# Side-chain substitutions in an antibody against a DUF1508 protein

The target is a DUF1508 domain-containing protein from Cyanobacteriota: MRAPAAERYVLRENCTGSYLSLNHQTQSIEGVSSVEAAWNYHSHEGAVNHALLIGQTHGETPDVVKLA

The starting binder is an antibody Fv: VH: EVQLVQSGAEVKKPGSSVKVSCKASGGIFRNYVYSWVRQAPGQGLEWMGGIVPRNGKTNYAQKFQGRVTITADESTSTAYMELSSLRSEDTAVYYCARGLTPGNPGLSWGQGTLVTVSS VL: NFMLTQPHSVSESPGKTVTISCTRSSGSIEDNFVYWYQQRPGSAPTTVIYRDDERASGVPDRFSGSIDSSSNSASLTISGLKTEDEADYYCQSYDTSLKVVVFGGGTKLTVL

Here is the predicted structure of the unmutated complex.
Amino acid sequence: MRAPAAERYVLRENCTGSYLSLNHQTQSIEGVSSVEAAWNYHSHEGAVNHALLIGQTHGETPDVVKLA
Amino acid sequence: EVQLVQSGAEVKKPGSSVKVSCKASGGIFRNYVYSWVRQAPGQGLEWMGGIVPRNGKTNYAQKFQGRVTITADESTSTAYMELSSLRSEDTAVYYCARGLTPGNPGLSWGQGTLVTVSS
Amino acid sequence: NFMLTQPHSVSESPGKTVTISCTRSSGSIEDNFVYWYQQRPGSAPTTVIYRDDERASGVPDRFSGSIDSSSNSASLTISGLKTEDEADYYCQSYDTSLKVVVFGGGTKLTVL
């Protein structure tokens, strides 16, 4: 019996196409160029919920992008 | 460097109110969410509520609804928590915390403010 | 809202590995991220695990976080235990529908 393939999502800033992550030094959201460096989400609903929450704080709601 | 610096310890009588301040440095104030978490002696962390300064929206734990008011002043980069109708069980250390979203209160924490309520 | 249940205390010897569990009572543990905080006696909490499994800045590799959907729980694992790891540990998540933060009850780690 095999576990199903894990689905993963990232958030992408519309203007730049960059993926969102935390800059630990400045404690701010930063754009990164690779999905490996970005925040990864395990469910679509979780990703959408957090995108909306980021939009409330940051002023712009990022796109949810499903990874293969 | 990110810092959250809170106002000093307070001793209060039952029935009074307390207002604790939390001055933030580092980063742009309105890009964060500010939360208040308290800890009674020997007890765990208890979330009280939080504010999104960008739009002024607040959310409070049911237990504190009606007694707590959380505000933010962007011009001074300061968040505030006011707790009214104090009782002895409100004796606790009150922490402010700063996060990136309402779901993440504790990216960084203030030093804590002891509020003692005694008759 | 849901509760996050942690063991009241755990203990283990220096150099060993300990796992602290955090079980969500209703709804899925995967609905929102789980964060872990360390609090040494007399100090403010600090973040050790961000977003389920991402270590906060300056946190050693021997700290790791994980999610187990089948038991509806999160875990904080500390390998190579050191005496400075003796602290209280709290998990935390978010209830999206009620818009409230939920903390676990906390776990006292003793390093014998």
């Amino acid at each position: 019996m095999r576990a199903p393939a894990a689905e993963r999502y990232v958030l992408r800033e519309n203007c730049t196409g960059s993926y969102l992550s935390l800059n630990h030094q400045t404690q701010s959201i930063e754009g990164v160029s690779s999905v490996e460096a970005a925040w990864n989400y395990h469910s679509h609903e979780g990703a959408v919920n957090h995108a909306l929450l980021i939009g409330q704080t940051h002023g712009e709601t990022p796109d949810v992008v499903k990874l293969a | 460097e990110v810092q959250l610096v809170q106002s000093g310890a307070e001793v209060k009588k039952p029935g009074s109110s307390v207002k604790v301040s939390c001055k933030a440095s580092g980063g742009i104030f309105r890009n964060y969410v500010y939360s208040w978490v308290r800890q009674a002696p020997g007890q765990g962390l208890e979330w009280m509520g939080g504010i999104v300064p960008r739009n002024g929206k607040t959310n409070y734990a049911q237990k504190f609804q009606g007694r707590v008011t959380i505000t933010a002043d962007e011009s001074t980069s300061t968040a505030y928590m006011e707790l009214s109708s104090l009782r002895s069980e409100d004796t606790a250390v009150y922490y402010c915390a700063r996060g990136l979203t309402p779901g993440n209160p504790g990216l960084s924490w203030g030093q804590g403010t002891l509020v003692t309520v005694s008759s | 809202n849901f509760m996050l249940t942690q063991p009241h205390s755990v203990s283990e010897s220096p150099g060993k590995t300990v796992t602290i569990s955090c079980t969500r009572s209703s709804g899925s543990i995967e609905d929102n991220f789980v964060y872990w905080y360390q609090q040494r006696p007399g100090s403010a909490p600090t973040t050790v695990i961000y977003r389920d499994d991402e270590r906060a800045s300056g946190v050693p590799d021997r700290f790791s976080g994980s999610i187990d959907s089948s038991s509806n729980s999160a875990s904080l694992t500390i390998s190579g235990l050191k005496t400075e790891d003796e602290a209280d540990y709290y998990c935390q998540s978010y209830d999206t529908s009620l818009k409230v933060v939920v903390f676990g009850g906390g776990t006292k780690l003793t390093v014998l």

All structures and outcomes here are computed predictions, and none has been measured. Binder residues are marked HC (heavy chain) or LC (light chain), and unmarked residues belong to the target. Numbering runs sequentially along each chain.

The third HC hypervariable loop rests HC Leu100 against Ile29 and Trp39, and HC Thr101 against the helical residues Leu53 and Ile54. HC Tyr32 and HC Leu107 meet Gln27 on a strand, while HC Arg54 reaches Thr57 and His58. LC Phe33 lies against Tyr41 and His50, and LC Glu54 hydrogen-bonds to His24. This design is the first reference, and any mutant that improves on the reference replaces it.

1. With HC T101V and LC E54T, predicted affinity stays about level with the reference. Valine resembles threonine in shape and keeps the contacts with Leu53 and Ile54. The shorter LC Thr54 loses the bond to His24. Neither substitution is kept.

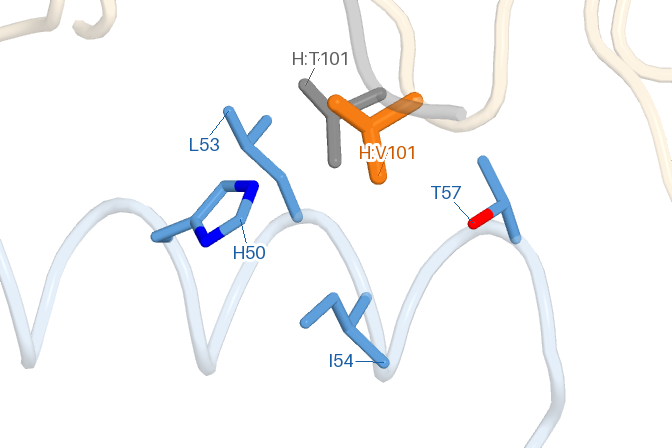
HC T101V is shown with His50, Leu53, Ile54 and Thr57 (old side chain gray, new orange, target blue). Throughout, dashed lines are the polar contacts of just the one model drawn; the text counts only contacts that most of the models share.

2. Combining HC Y34F, HC V52I, HC N104D and LC T96N improves predicted binding. The larger HC Ile52 settles against Gln56 and LC Asn96 against Asn49, where their predecessors only grazed the target. The other two positions make no lasting contact. Closer packing may explain the gain, though no substitution is tested alone. All four enter the reference.

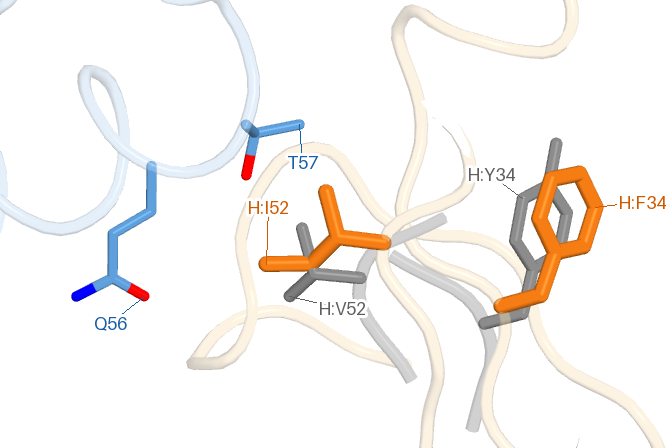
HC V52I and HC Y34F appear with Gln56 and Thr57.

3. The binder bearing LC E30G and LC E54Y is expected to engage the target about as tightly as the reference, which is retained. Glycine, like the glutamate, merely brushes Ser43 and Gly46. Tyrosine trades the His24 contact for a hydrogen bond to the Asn40 backbone, perhaps an even exchange.

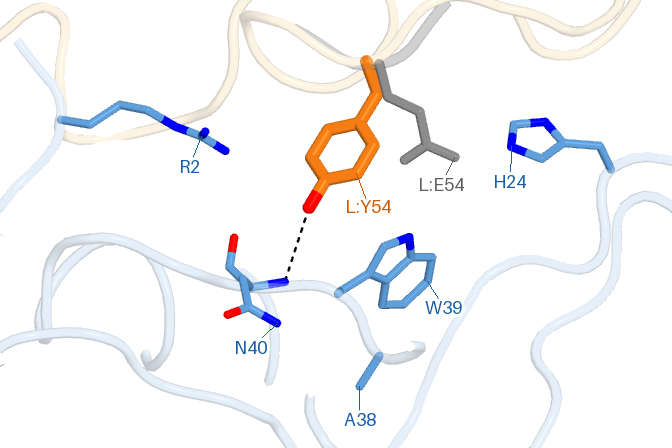
LC E54Y appears with His24, Trp39 and Asn40.

4. Together, LC E30G, LC D52E, LC E54S and LC Y94N reduce predicted binding and are dropped. The first two alter only marginal contacts, but LC Ser54 leaves His24 and LC Asn94 leaves Leu53. HC contacts with Gln56 and Thr57 also disappear. Removing an aromatic ring from the hydrophobic Leu53 plausibly contributes.

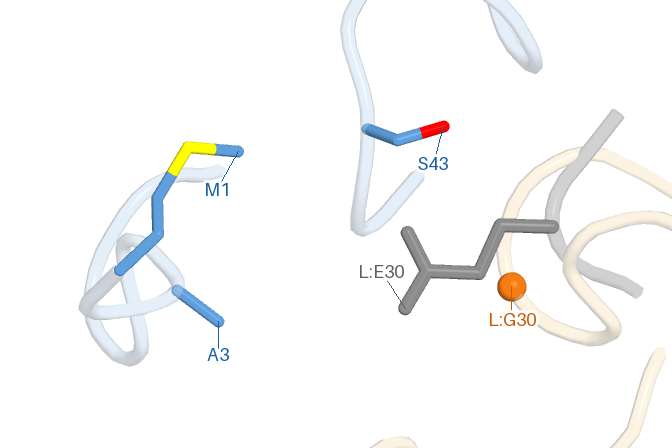
LC E30G appears with Met1, Ala3 and Ser43.

5. With HC R54Q and HC L107S, modelled affinity sinks below the reference. Glutamine gives up arginine's bond to the Thr57 backbone and its packing against His58. Serine scarcely reaches Gln27, which the leucine held through both side chain and backbone. Either loss could be responsible, and the pair is discarded.

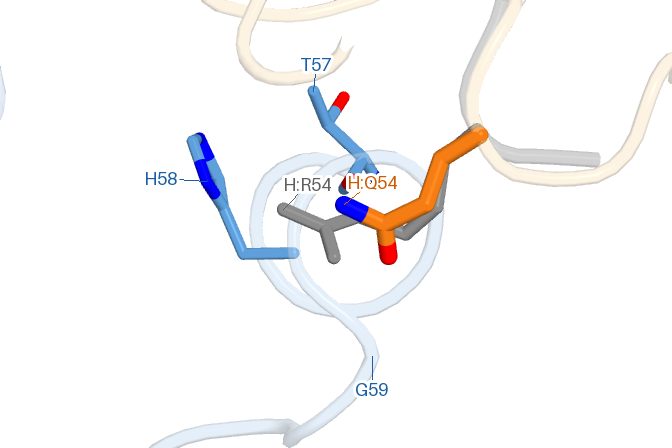
HC R54Q appears with Thr57, His58 and Gly59.

6. Pairing HC T101V with LC F33P hardly moves predicted binding, so the reference stands. Valine again preserves the helix contacts. Proline loses the phenylalanine's contacts with Tyr41 and His50, suggesting that this aromatic ring is dispensable.

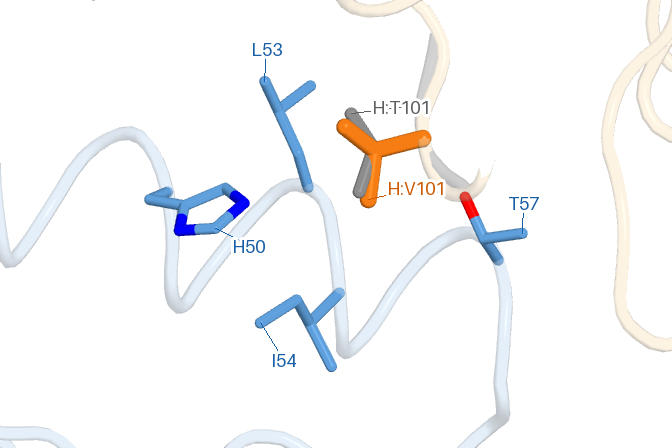
HC T101V appears with Leu53 and Ile54.

7. The mutant carrying HC I28T and LC E30G is predicted to bind about as tightly as the reference and is set aside. Both positions make little or no contact before or after. LC Glu54 loses its packing against His24 at no apparent cost.

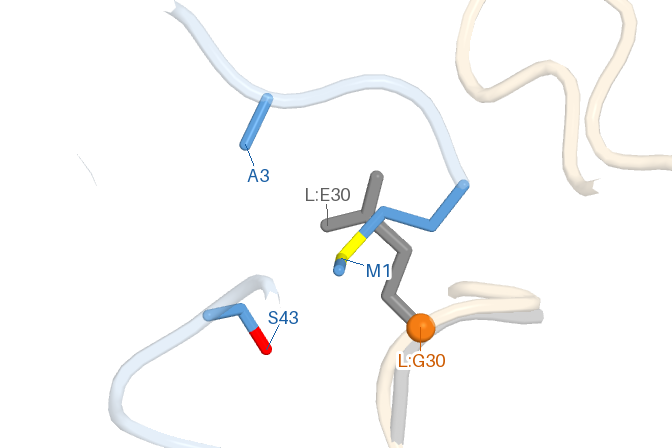
LC E30G is shown near Met1, Ala3 and Ser43.

8. In this binder, HC L100V, HC T101V, LC E30G and LC N96V leave computed binding essentially unaltered and are not kept. HC Val100 retains Ile29 but loses Trp39, while the other valines preserve their positions' packing. New contacts, including a backbone bond from the glycine to Ser43, may compensate.

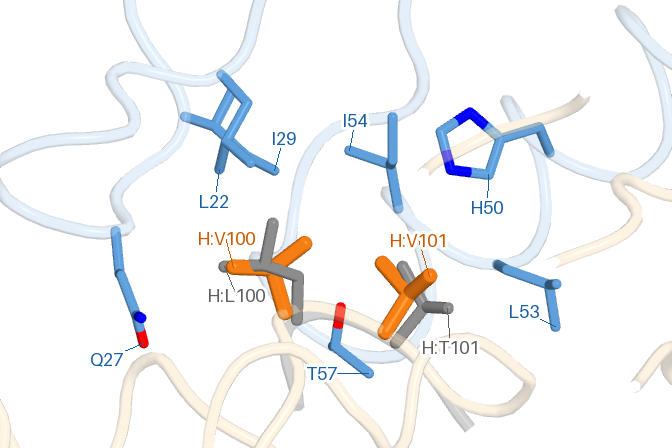
HC L100V and HC T101V appear with Ile29, Leu53 and Ile54.

9. With HC I52H, LC E54L, LC Y94W and LC N96Y, predicted affinity falls below the reference. Both new LC aromatics touch Leu53, but the histidine loosens contact with Gln56 and the leucine forfeits the His24 bond. Added bulk along the helix apparently fails to offset the other changes, and the mutant is rejected.

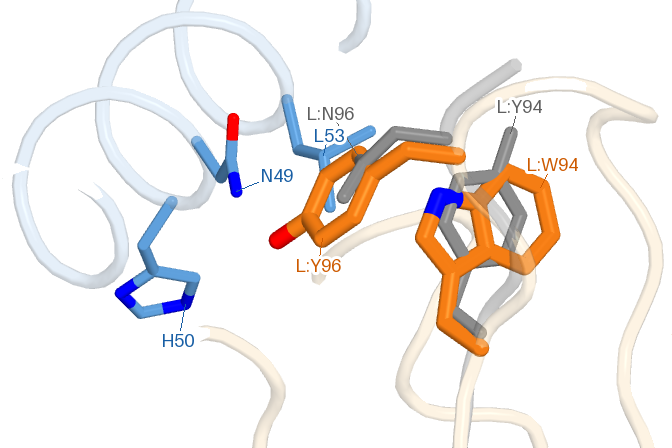
LC N96Y and LC Y94W appear with Asn49, His50 and Leu53.

10. The pair HC Y32N and HC R54L makes little difference to predicted binding and is not adopted. Hydrogen bonds from these positions to the backbone of Thr26, Gln27 and Thr57 vanish, though leucine still rests on His58. HC Asn31 and HC Arg98 now bond to the Thr57 and Gln27 backbones respectively, so neighbors may be filling in.

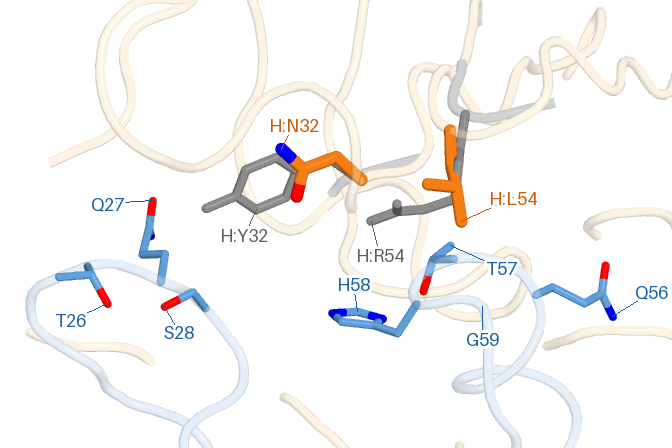
HC R54L and HC Y32N appear with Gln27, Thr57 and His58.

11. The binder bearing HC G103S and LC F33P is predicted to engage the target more tightly than the reference. Serine only skims His50 and Leu53, and proline relinquishes Tyr41 and His50. The benefit may be indirect, since HC Asp104 now packs against and hydrogen-bonds to His50, and HC Leu100 reaches Leu22. The proline brings no gain in mutant 6, but the serine is not tested alone, so credit belongs to the pair. Both join the reference.

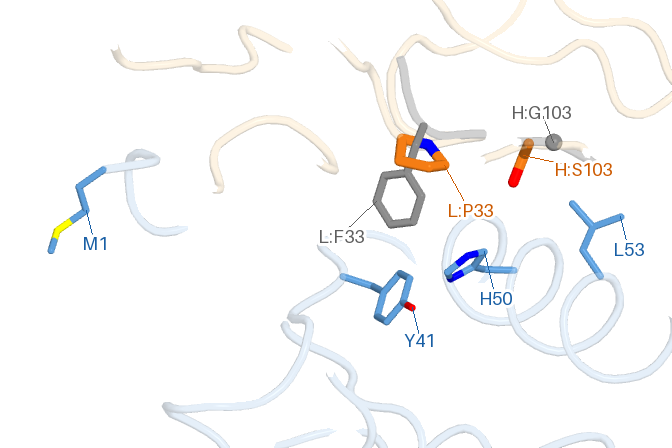
LC F33P and HC G103S appear with Tyr41, His50 and Leu53.

12. Together, HC L100P and LC E30V sharply reduce predicted binding and are discarded. The mutant cannot be placed reliably on the target, so its contacts offer no explanation. Proline restricts the backbone and lacks an amide hydrogen, and may distort the loop where HC Leu100 meets Leu22, Ile29, Trp39 and His58.

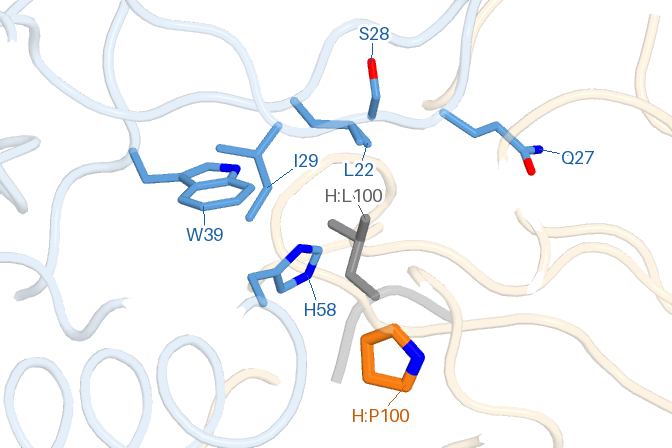
HC L100P is overlaid on the reference pose, with Leu22, Ile29, Trp39 and His58.

13. With HC R54H, HC L107N, LC R51G and LC S57K, modelled affinity drops far below the reference. Glycine removes an arginine that lies against Trp39, Tyr41 and His50 and hydrogen-bonds to the latter two. This loss is a likely contributor, since the HC replacements keep most of their contacts and the lysine adds some. None is kept.

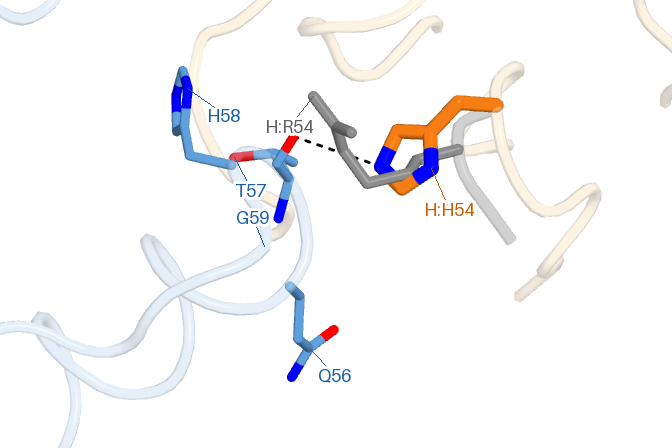
HC R54H appears with Thr57 and His58.

14. Combining HC R98S with HC L100W impairs predicted binding, and both are dropped. Serine loses the arginine's hydrogen bond to Gln27. Tryptophan reaches His50 and Ile54 but leaves Leu22, while HC Asp104 stops packing against His50. The large ring may crowd the site, although the lost bond could matter as much.

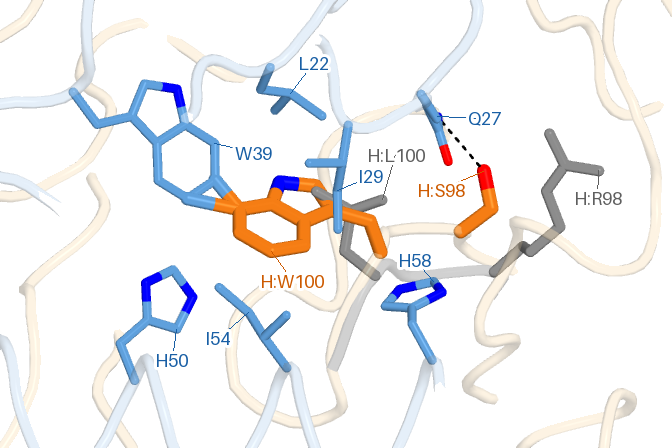
HC L100W and HC R98S appear with Leu22, Gln27, Trp39 and His50.

15. The mutant carrying HC T101V and HC D104E is expected to bind less tightly than the reference and is rejected. Valine keeps Leu53 and Ile54, as in the earlier neutral mutants. Glutamate preserves aspartate's charge but loses His50, suggesting that side-chain length matters here.

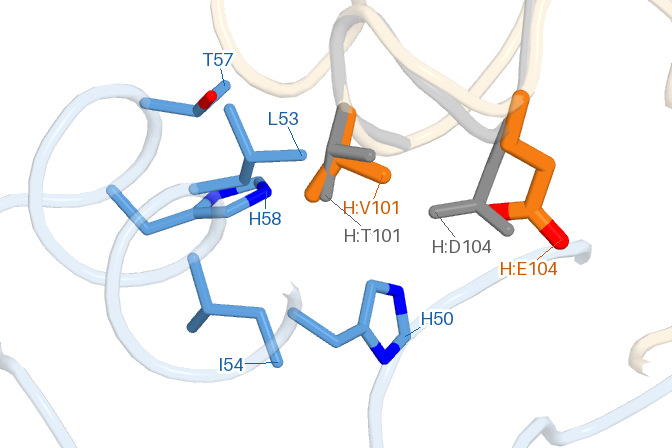
HC T101V and HC D104E appear with His50, Leu53 and Ile54.

16. In this binder, HC R54K and LC E30G do not appreciably alter predicted binding, and the reference remains. Lysine only grazes Thr57 and His58, while glycine loses His42 but keeps the backbone bond to Ser43. Neither original side chain seems essential.

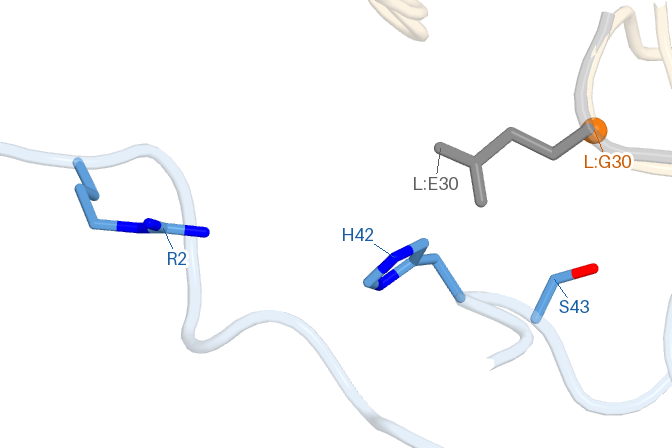
LC E30G appears with Arg2, His42 and Ser43.

17. With HC L100E, HC T101S, HC L107S and LC N96T, computed affinity sinks far below the reference. These positions lose packing against Trp39, Ile54, Gln27 and Asn49 respectively, and HC Asp104 releases His50. Placing a charge against Leu22 and Ile29 probably adds a cost for shedding water. All four are discarded.

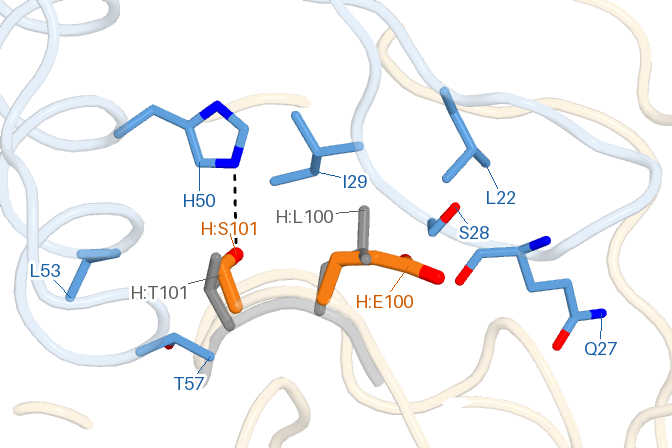
HC L100E and HC T101S appear with Leu22, Ile29, His50 and Leu53.

18. Pairing HC L100I with LC N32Q leaves predicted binding about the same, and neither is adopted. Isoleucine, similar in size and hydrophobicity, reproduces leucine's contacts with Leu22, Ile29, Trp39 and His58. Glutamine, like the asparagine, only brushes Asn49.

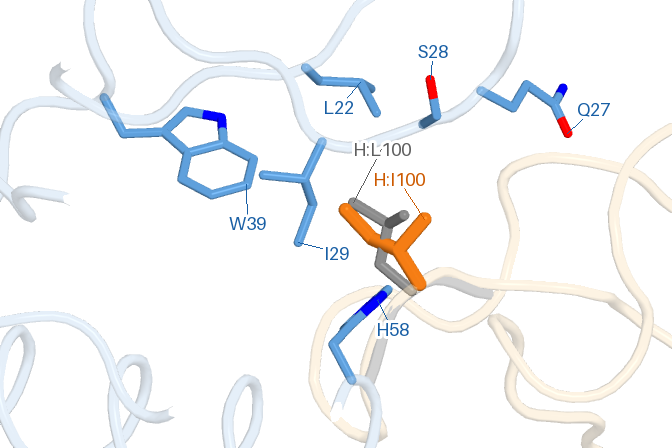
HC L100I appears with Leu22, Ile29, Trp39 and His58.

The best design overall is mutant 11: VH: EVQLVQSGAEVKKPGSSVKVSCKASGGIFRNYVFSWVRQAPGQGLEWMGGIIPRNGKTNYAQKFQGRVTITADESTSTAYMELSSLRSEDTAVYYCARGLTPSDPGLSWGQGTLVTVSS VL: NFMLTQPHSVSESPGKTVTISCTRSSGSIEDNPVYWYQQRPGSAPTTVIYRDDERASGVPDRFSGSIDSSSNSASLTISGLKTEDEADYYCQSYDNSLKVVVFGGGTKLTVL

It carries HC Y34F, HC V52I, HC G103S, HC N104D, LC F33P and LC T96N. It is predicted to bind far better than the starting design, with moderate confidence in the modelled interface.

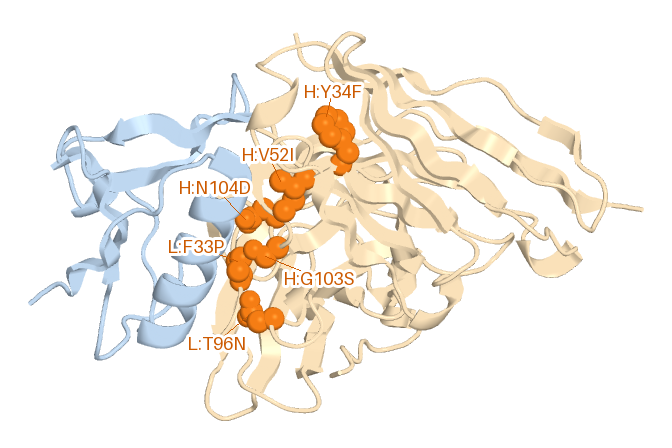
The final complex shows the target in pale blue, the binder in pale orange and the substituted side chains as orange spheres.

The predictions favor an interface built around the third HC loop, although each preference is inferred from combined substitutions. HC position 100 suits a medium, branched hydrophobic side chain against Leu22, Ile29 and Trp39, and HC position 101 suits threonine or valine against Leu53 and Ile54. Also favored are the short acidic HC Asp104 at His50, HC Leu107 and HC Arg98 at Gln27, LC Arg51 across Trp39, Tyr41 and His50, and LC Tyr94 at Leu53. LC position 30 and HC position 54 appear more forgiving. The predictions argue against proline, tryptophan or glutamate at HC position 100, small polar residues at HC position 107, lengthening HC Asp104, and removing the side chain of LC Arg51.